Designing a minibinder against a GAF domain-containing protein

An exposed strand edge flanked by greasy side chains poses a double chemical problem: a partner must cover the nonpolar surface while satisfying the polar groups it cuts off from water. Here that surface belongs to a GAF domain-containing protein from Paenibacillaceae, and the partner is a 69-residue minibinder.

Target sequence: MKPTSGCYQVMIDQLREQMGYDFVSLAFAESAIKDFVLTWKYASGNLNNRYKRIVLQSGKGVAGIVFKTGSPMLVPRVDEVLQPQEMYNFPILLSERLTSLAALPLYLADRVEGVLLAGYRGEQRMSQEDLLQLYEWLQGQFGDFEIKELIP

Starting binder: MLRFYVALRGEGGVIFIPVPFDGAGADLRDPEDYERARREYVEAARRENPEVSEEDIRRSVERFLRALR

This is the structural model for those sequences.
Amino acid sequence: MKPTSGCYQVMIDQLREQMGYDFVSLAFAESAIKDFVLTWKYASGNLNNRYKRIVLQSGKGVAGIVFKTGSPMLVPRVDEVLQPQEMYNFPILLSERLTSLAALPLYLADRVEGVLLAGYRGEQRMSQEDLLQLYEWLQGQFGDFEIKELIP
Amino acid sequence: MLRFYVALRGEGGVIFIPVPFDGAGADLRDPEDYERARREYVEAARRENPEVSEEDIRRSVERFLRALR
């Protein structure tokens, strides 16, 4: 059991406002019959409530890959990475019409248990520097969860 | 080639590896698919990170692929 839902929602609203993202969301891992699944539990700037229906397996989609590997993901421009027909494999991008994003693992102790996604819908490009600034902004912000430094 | 970037720790700092979108459905548990993916990821990472040693790239890619497998 972890911090209250109001704490997370306030946090992502502040992140979205202060950093200027169009969309911020948090996914958390839940036990399933044979593995973990991730669902998006909190969102700020969402276009509708369809994000709640997305269920991802470990290793699948943006959240699933970040969860399984513990590696941050950076998509500077979606249209440079994916063809339109490939968006089916990344339902959060399709559902929220994202054009760029960064996704970061959330650790509890030494295990990834959640994923934070921040993204744009316009012409902004999410850069490597933007990812590092997002890391810095998030230090100490998630109660018991940690965002590990990328430095060895 | 279409790809996302992942950020990995290397000896010299953060390495941004372009991860090829694997629309072919490679099965990383299959040794031949694994070796093909490893070579593709290493080649792409070398092009993106010309200042990083080949050894560091190979170790980082191997670490990522084992985690994803």

All structures and binding changes here are computed predictions, not observations. Each step mutates the template, meaning the best binder so far.

1. Problem: Characterise the effect on binding of leucine 2 to threonine with phenylalanine 16 to valine. Solution: Strongly unfavourable, by prediction. In the template, loop residue Leu2 rests against target Val81, Leu82 and Gln83, while Phe16, on the second strand, covers target Leu74, Gln128 and Leu131. The variant cannot be placed reliably, perhaps because both replacements offer less nonpolar surface.

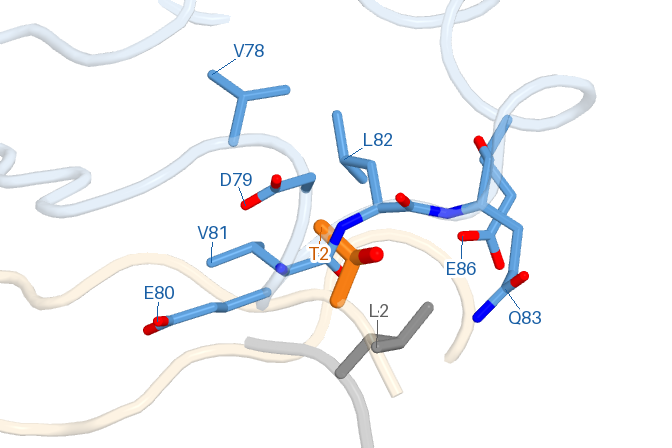
Leucine 2 to threonine, overlaid on the template's pose near target Val81, Leu82 and Gln83, with the old side chain gray, the new orange and target residues blue. Here and below, any dashes link polar atoms that lie close in one sampled model; the text goes by what most predictions agree on, which may be fewer bonds.

2. Problem: Say whether phenylalanine 16 to histidine with arginine 69 to tyrosine raises binding. Solution: It doesn't; predicted binding falls sharply. No dependable complex emerges. The terminal Arg69 only grazes target Lys68, so the likelier cause is putting polar histidine against target Leu74 and Leu131.

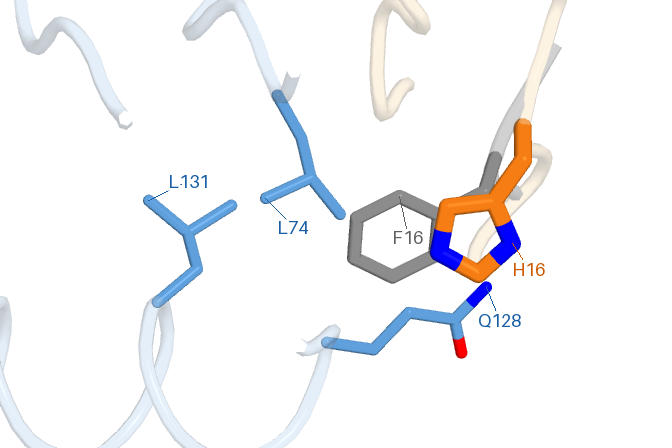
Phenylalanine 16 to histidine, overlaid on the template's pose beside target Leu74, Gln128 and Leu131.

3. Problem: Should arginine 9 to valine with phenylalanine 64 to alanine bind worse than the template? Solution: Yes, far worse in the model. Arg9, on the first strand, lies along target Leu150, Ile151 and Pro152, and Phe64, on the second helix, meets target Thr69. Shorter side chains may reach neither patch, though the variant's placement is uncertain.

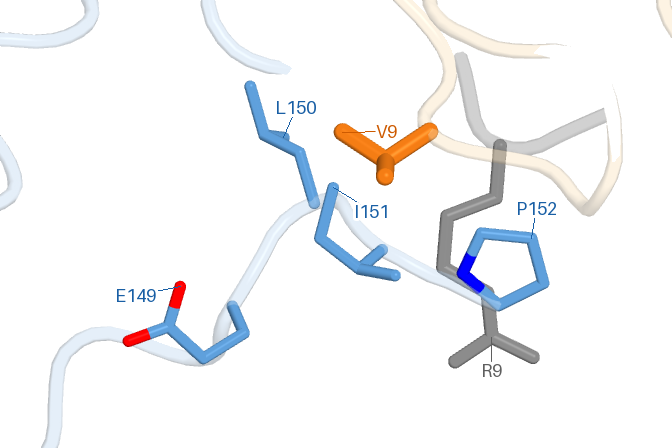
Arginine 9 to valine, overlaid on the template's pose near target Leu150, Ile151 and Pro152.

4. Problem: Is phenylalanine 16 to tryptophan with glycine 23 to glutamine bad news for binding? Solution: No, the prediction is good news, and both enter the template. Trp16 keeps the old ring's contacts, reaches target Leu132 and hydrogen-bonds to target Gln128. Binder Arg69 also gains a backbone hydrogen bond to target Lys68. Loop position 23 has no lasting contact either way, so the larger indole, with its NH donor, probably explains the gain.

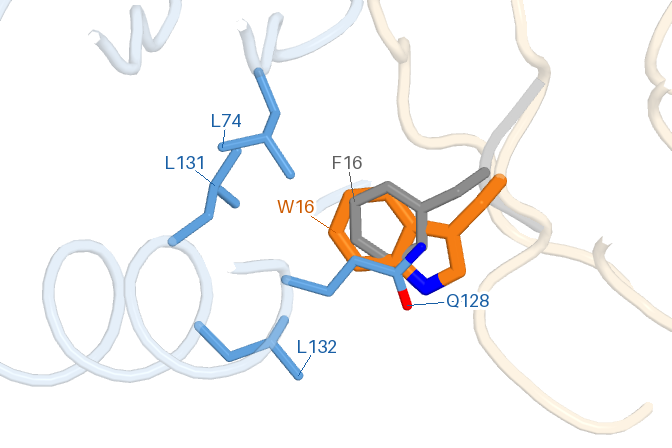
Phenylalanine 16 to tryptophan among target Leu74, Gln128, Leu131 and Leu132.

5. Problem: Determine whether tyrosine 5 to phenylalanine with tryptophan 16 to leucine retains, exceeds or falls short of the template's binding. Solution: It is predicted to fall far short. Tyr5, on the first strand, pairs its backbone with target Leu74 and touches target Pro76. The variant has no trustworthy pose; plausibly leucine, though greasy, cannot replace the indole's breadth and hydrogen bond.

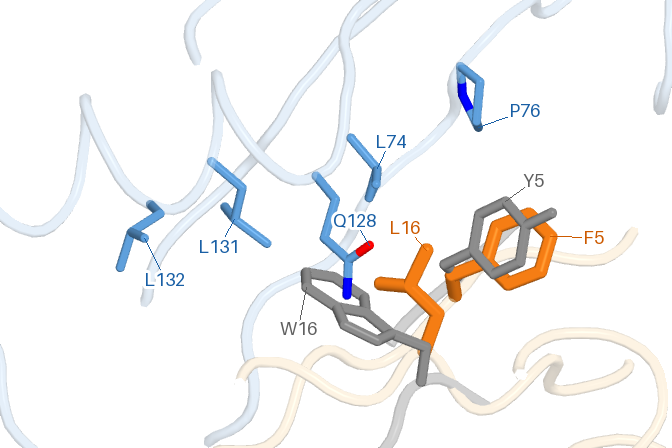
Tyrosine 5 to phenylalanine and tryptophan 16 to leucine, with target Leu74, Pro76, Gln128 and Leu132.

6. Problem: Characterise the effect of arginine 9 to tyrosine with alanine 67 to glutamate. Solution: Unfavourable: modelled binding suffers greatly. In the template, Arg9 contacts target Ile151, and Ala67, on the second helix, sits against target Thr69. A rigid ring or a crowded carboxylate could disturb these fits, but no reliable structure distinguishes the possibilities.

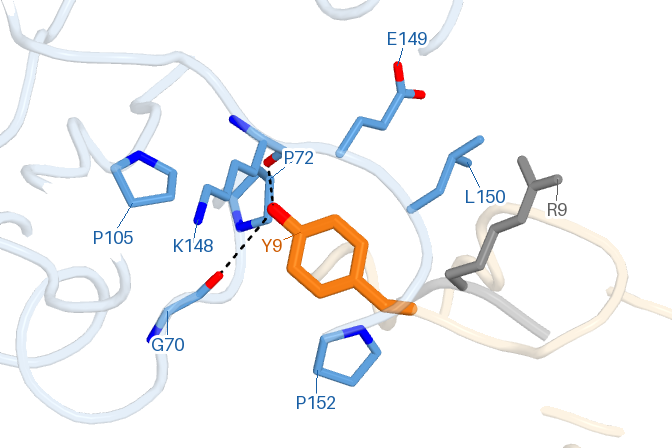
Arginine 9 to tyrosine near target Pro72, Glu149, Leu150 and Pro152.

7. Problem: Say whether leucine 2 to isoleucine with tyrosine 5 to phenylalanine raises binding. Solution: It doesn't; it lowers predicted binding. Ile2 keeps target Val81 and Leu82 but loses Gln83, while Phe5 preserves tyrosine's contacts. Either the altered branching or the missing hydroxyl could be responsible.

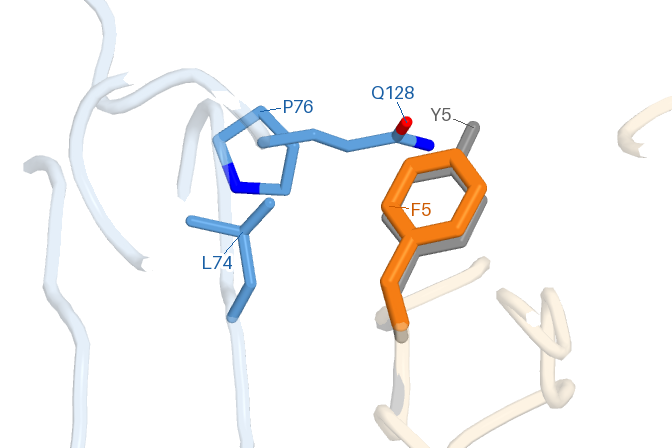
Tyrosine 5 to phenylalanine beside target Leu74, Pro76 and Gln128.

8. Problem: Should tyrosine 5 to phenylalanine with alanine 7 to glycine bind worse than the template? Solution: Yes, weaker binding is expected. Both strand positions keep their backbone pairing, but Phe5 stops packing against target Leu74, and Gly7 against target Pro72. Binder Arg9 also leaves target Ile151. New hydrogen bonds, from Gly7 to target Ser71 and Arg9 to the backbone of target Glu149, apparently do not compensate.

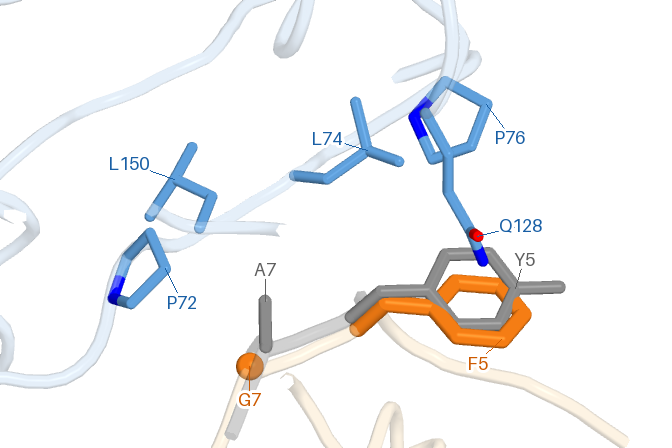
Tyrosine 5 to phenylalanine and alanine 7 to glycine, with target Pro72, Leu74 and Pro76.

9. Problem: Is leucine 2 to proline with glutamate 11 to arginine bad news for binding? Solution: No, computed binding improves, and both are carried forward. Pro2 keeps target Leu82 and trades Val81 and Gln83 for Asp79, while loop position 11 still makes no stable contact. Binder Phe4 gains target Phe90, and binder Asp22 meets target Glu86 despite their like charges. Proline may stiffen the approach to the first strand, but the contacts give no clear explanation.

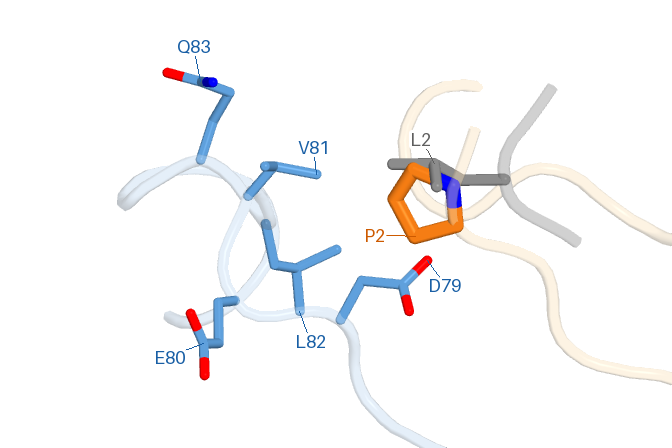
Leucine 2 to proline near target Asp79, Val81, Leu82 and Gln83.

10. Problem: Determine whether phenylalanine 4 to isoleucine with phenylalanine 21 to methionine retains, exceeds or falls short of the template's binding. Solution: It falls short in the prediction. On the first strand, Ile4 keeps target Val75 but exchanges Met73 and Phe90 for Val81 and Leu82. Loop residue Phe21 spans target Val75, Leu82, Glu86, Phe90 and Leu93, of which Met21 retains only Leu82. This broad hydrophobic patch seems to suit aromatic rings.

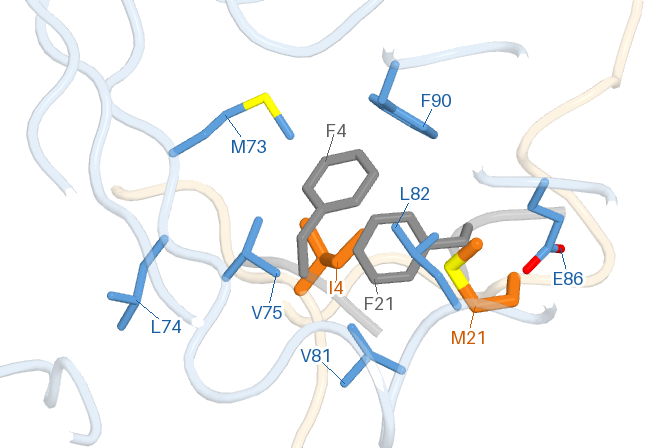
Phenylalanine 4 to isoleucine and phenylalanine 21 to methionine, with target Met73, Val75, Leu82 and Phe90.

11. Problem: Characterise the effect of tyrosine 5 to glutamate with leucine 8 to glutamate. Solution: Favourable: predicted binding improves, and both join the template. Glu5 keeps the backbone pairing and swaps contact with target Pro76 for a hydrogen bond to target Gln128. Further along the strand, Glu8 hydrogen-bonds to target Ser71, which Leu8 hardly reaches. Binder Val6 and Arg63 also engage that serine, and Arg63 bonds to the backbone of target Thr69. The carboxylates probably suit their polar neighbours, though neither is tested alone.

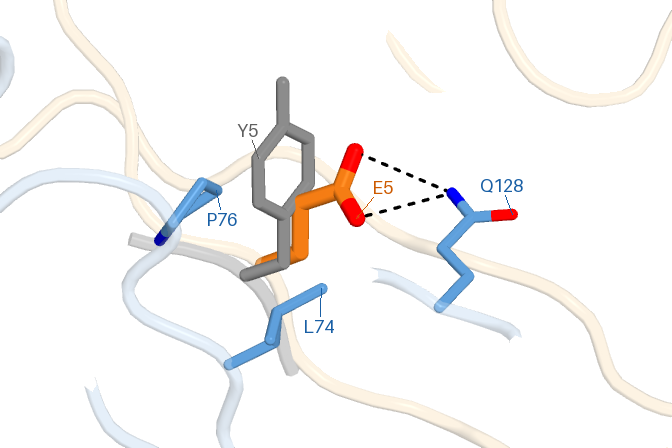
Tyrosine 5 to glutamate beside target Leu74, Pro76 and Gln128.

12. Problem: Say whether arginine 11 to tryptophan with tryptophan 16 to threonine raises binding. Solution: It doesn't; modelled binding drops steeply. Trp11 loses arginine's faint contact with target Pro152, and Thr16 merely brushes target Leu74 and Gln128. The binder shifts, with its Val14 and Asn49 bonding to target Gln128 in place of Glu5 and Trp16. Removing the indole probably removes an anchor.

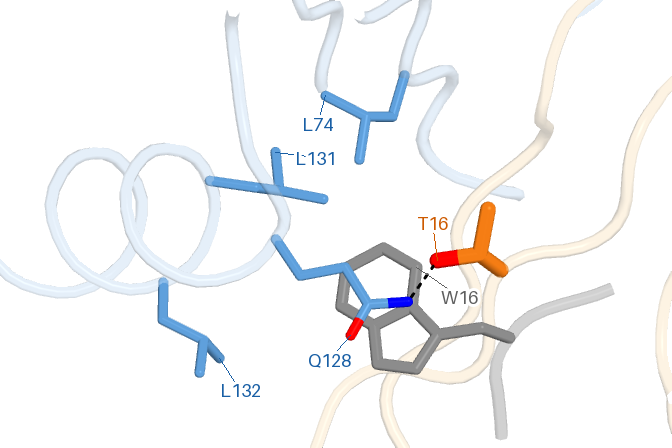
Tryptophan 16 to threonine among target Leu74, Gln128, Leu131 and Leu132.

13. Problem: Should arginine 3 to histidine with valine 6 to phenylalanine bind worse than the template? Solution: No, it is expected to bind better, and it becomes the template. On the first strand, Val6 meets only target Ser71, whereas Phe6 also reaches target Ile65 and Met73. Position 3 stays marginal, so the ring's added nonpolar burial is the likelier cause. Binder Trp16 also picks up target Leu74.

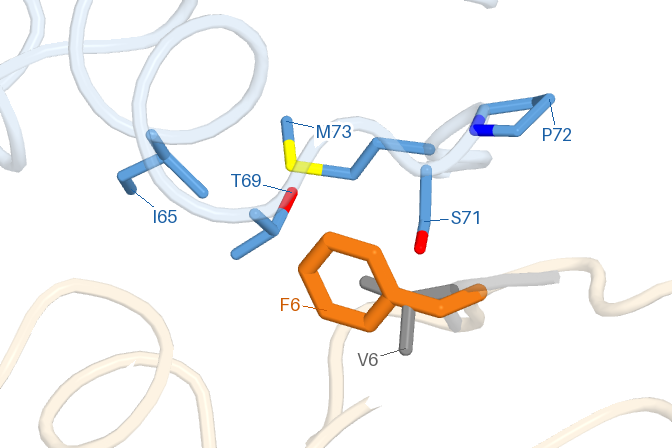
Valine 6 to phenylalanine beside target Ile65, Ser71 and Met73.

14. Problem: Is valine 14 to methionine with arginine 63 to asparagine bad news for binding? Solution: Yes, very bad, by prediction. On the second strand, Met14 keeps target Leu132 and adds Tyr135, while helix position 63 now has no persistent contact with either side chain. Binder Phe21 loses target Phe90, and binder Ala26 its backbone bond to target Lys68. The local contacts do not explain so large a fall.

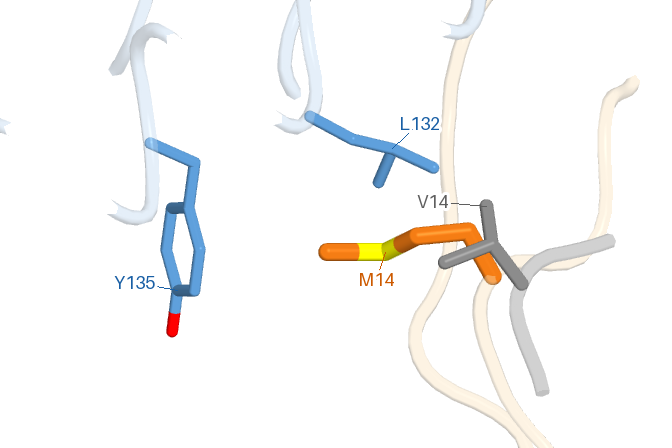
Valine 14 to methionine near target Leu132 and Tyr135.

15. Problem: Determine whether glutamate 48 to glutamine with phenylalanine 64 to leucine retains, exceeds or falls short of the template's binding. Solution: Computed binding falls far short. On the first helix, Gln48 loses glutamate's hydrogen bond to target Gln128, and Leu64 keeps target Thr69 but not Ser71. Binder Phe4 and Trp16 also lose some packing. The weaker acceptor, the smaller side chain or both may be responsible.

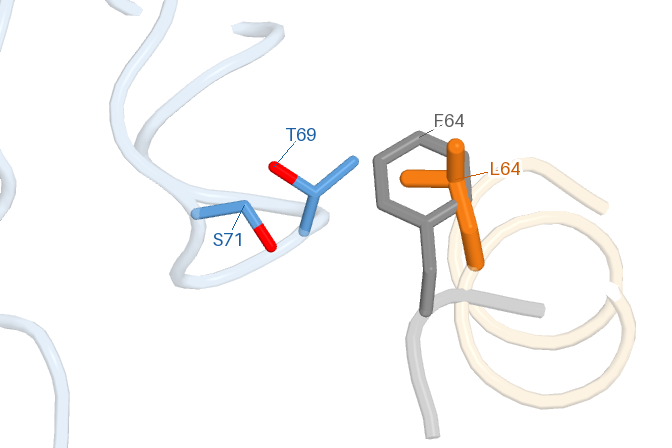
Phenylalanine 64 to leucine beside target Thr69 and Ser71.

16. Problem: Characterise the effect of histidine 3 to phenylalanine with glycine 25 to leucine. Solution: Strongly unfavourable in the model. His3 scarcely meets target Val81, but the backbone of Gly25 hydrogen-bonds to target Lys68. Leucine may distort that loop, although the variant yields no credible pose to confirm this.

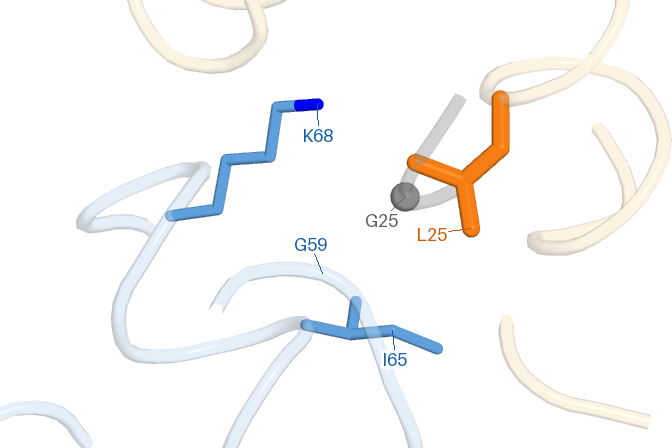
Glycine 25 to leucine, overlaid on the template's pose near target Gly59, Ile65 and Lys68.

17. Problem: Say whether valine 14 to isoleucine with aspartate 27 to tryptophan raises binding. Solution: It doesn't; predicted binding is much lower. Ile14 keeps target Leu132 and adds Leu150 and Ile151, while Trp27 loses aspartate's slight contact with target Lys68. Binder Trp16, Phe21 and Ala24 lose target Leu74, Val81 and Ile65, respectively. A disturbed loop around position 27, or extra bulk at 14, may loosen the wider fit.

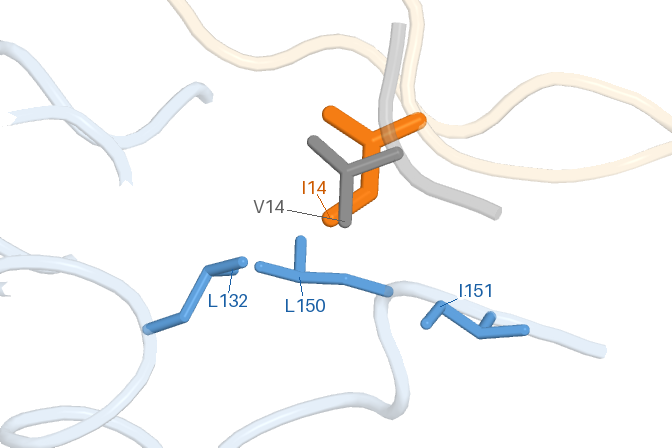
Valine 14 to isoleucine near target Leu132, Leu150 and Ile151.

The best design comes from step 13 and is predicted to bind far better than the start. It carries Pro2, His3, Glu5, Phe6, Glu8, Arg11, Trp16 and Gln23.

Final binder: MPHFEFAERGRGGVIWIPVPFDQAGADLRDPEDYERARREYVEAARRENPEVSEEDIRRSVERFLRALR

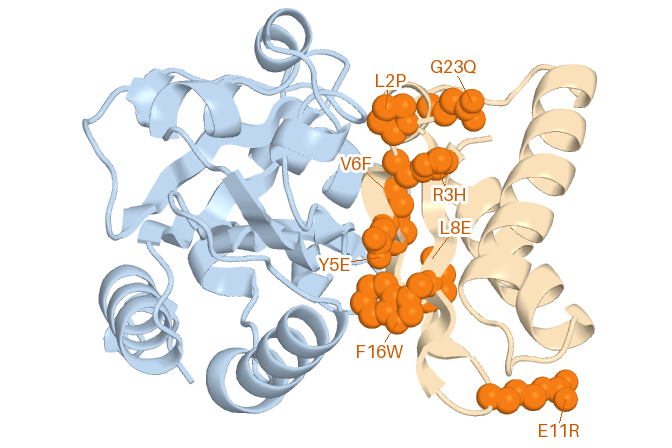
The final complex, with the target pale blue, the binder pale orange and side chains that differ from the start as orange spheres.

Because the mutations come in pairs, individual preferences are inferences. The predictions favour a binder strand whose positions 5 and 7 pair with the backbone of target Leu74 and Pro72. Around it, they favour phenylalanines at binder positions 4, 6, 21 and 64, and tryptophan at 16 against the target's leucines. Polar groups want partners too: binder Glu5, Trp16 and Glu48 for target Gln128, binder Glu8 for target Ser71, and the backbone of binder Gly25 and Ala26 for target Lys68.

The predictions discourage shrinking the binder's aromatic anchors, especially position 16, and placing phenylalanine at 5 or glycine at 7. Designs with added bulk at 14, 25, 27 or 67 also fare poorly, even when the larger side chain touches more of the target.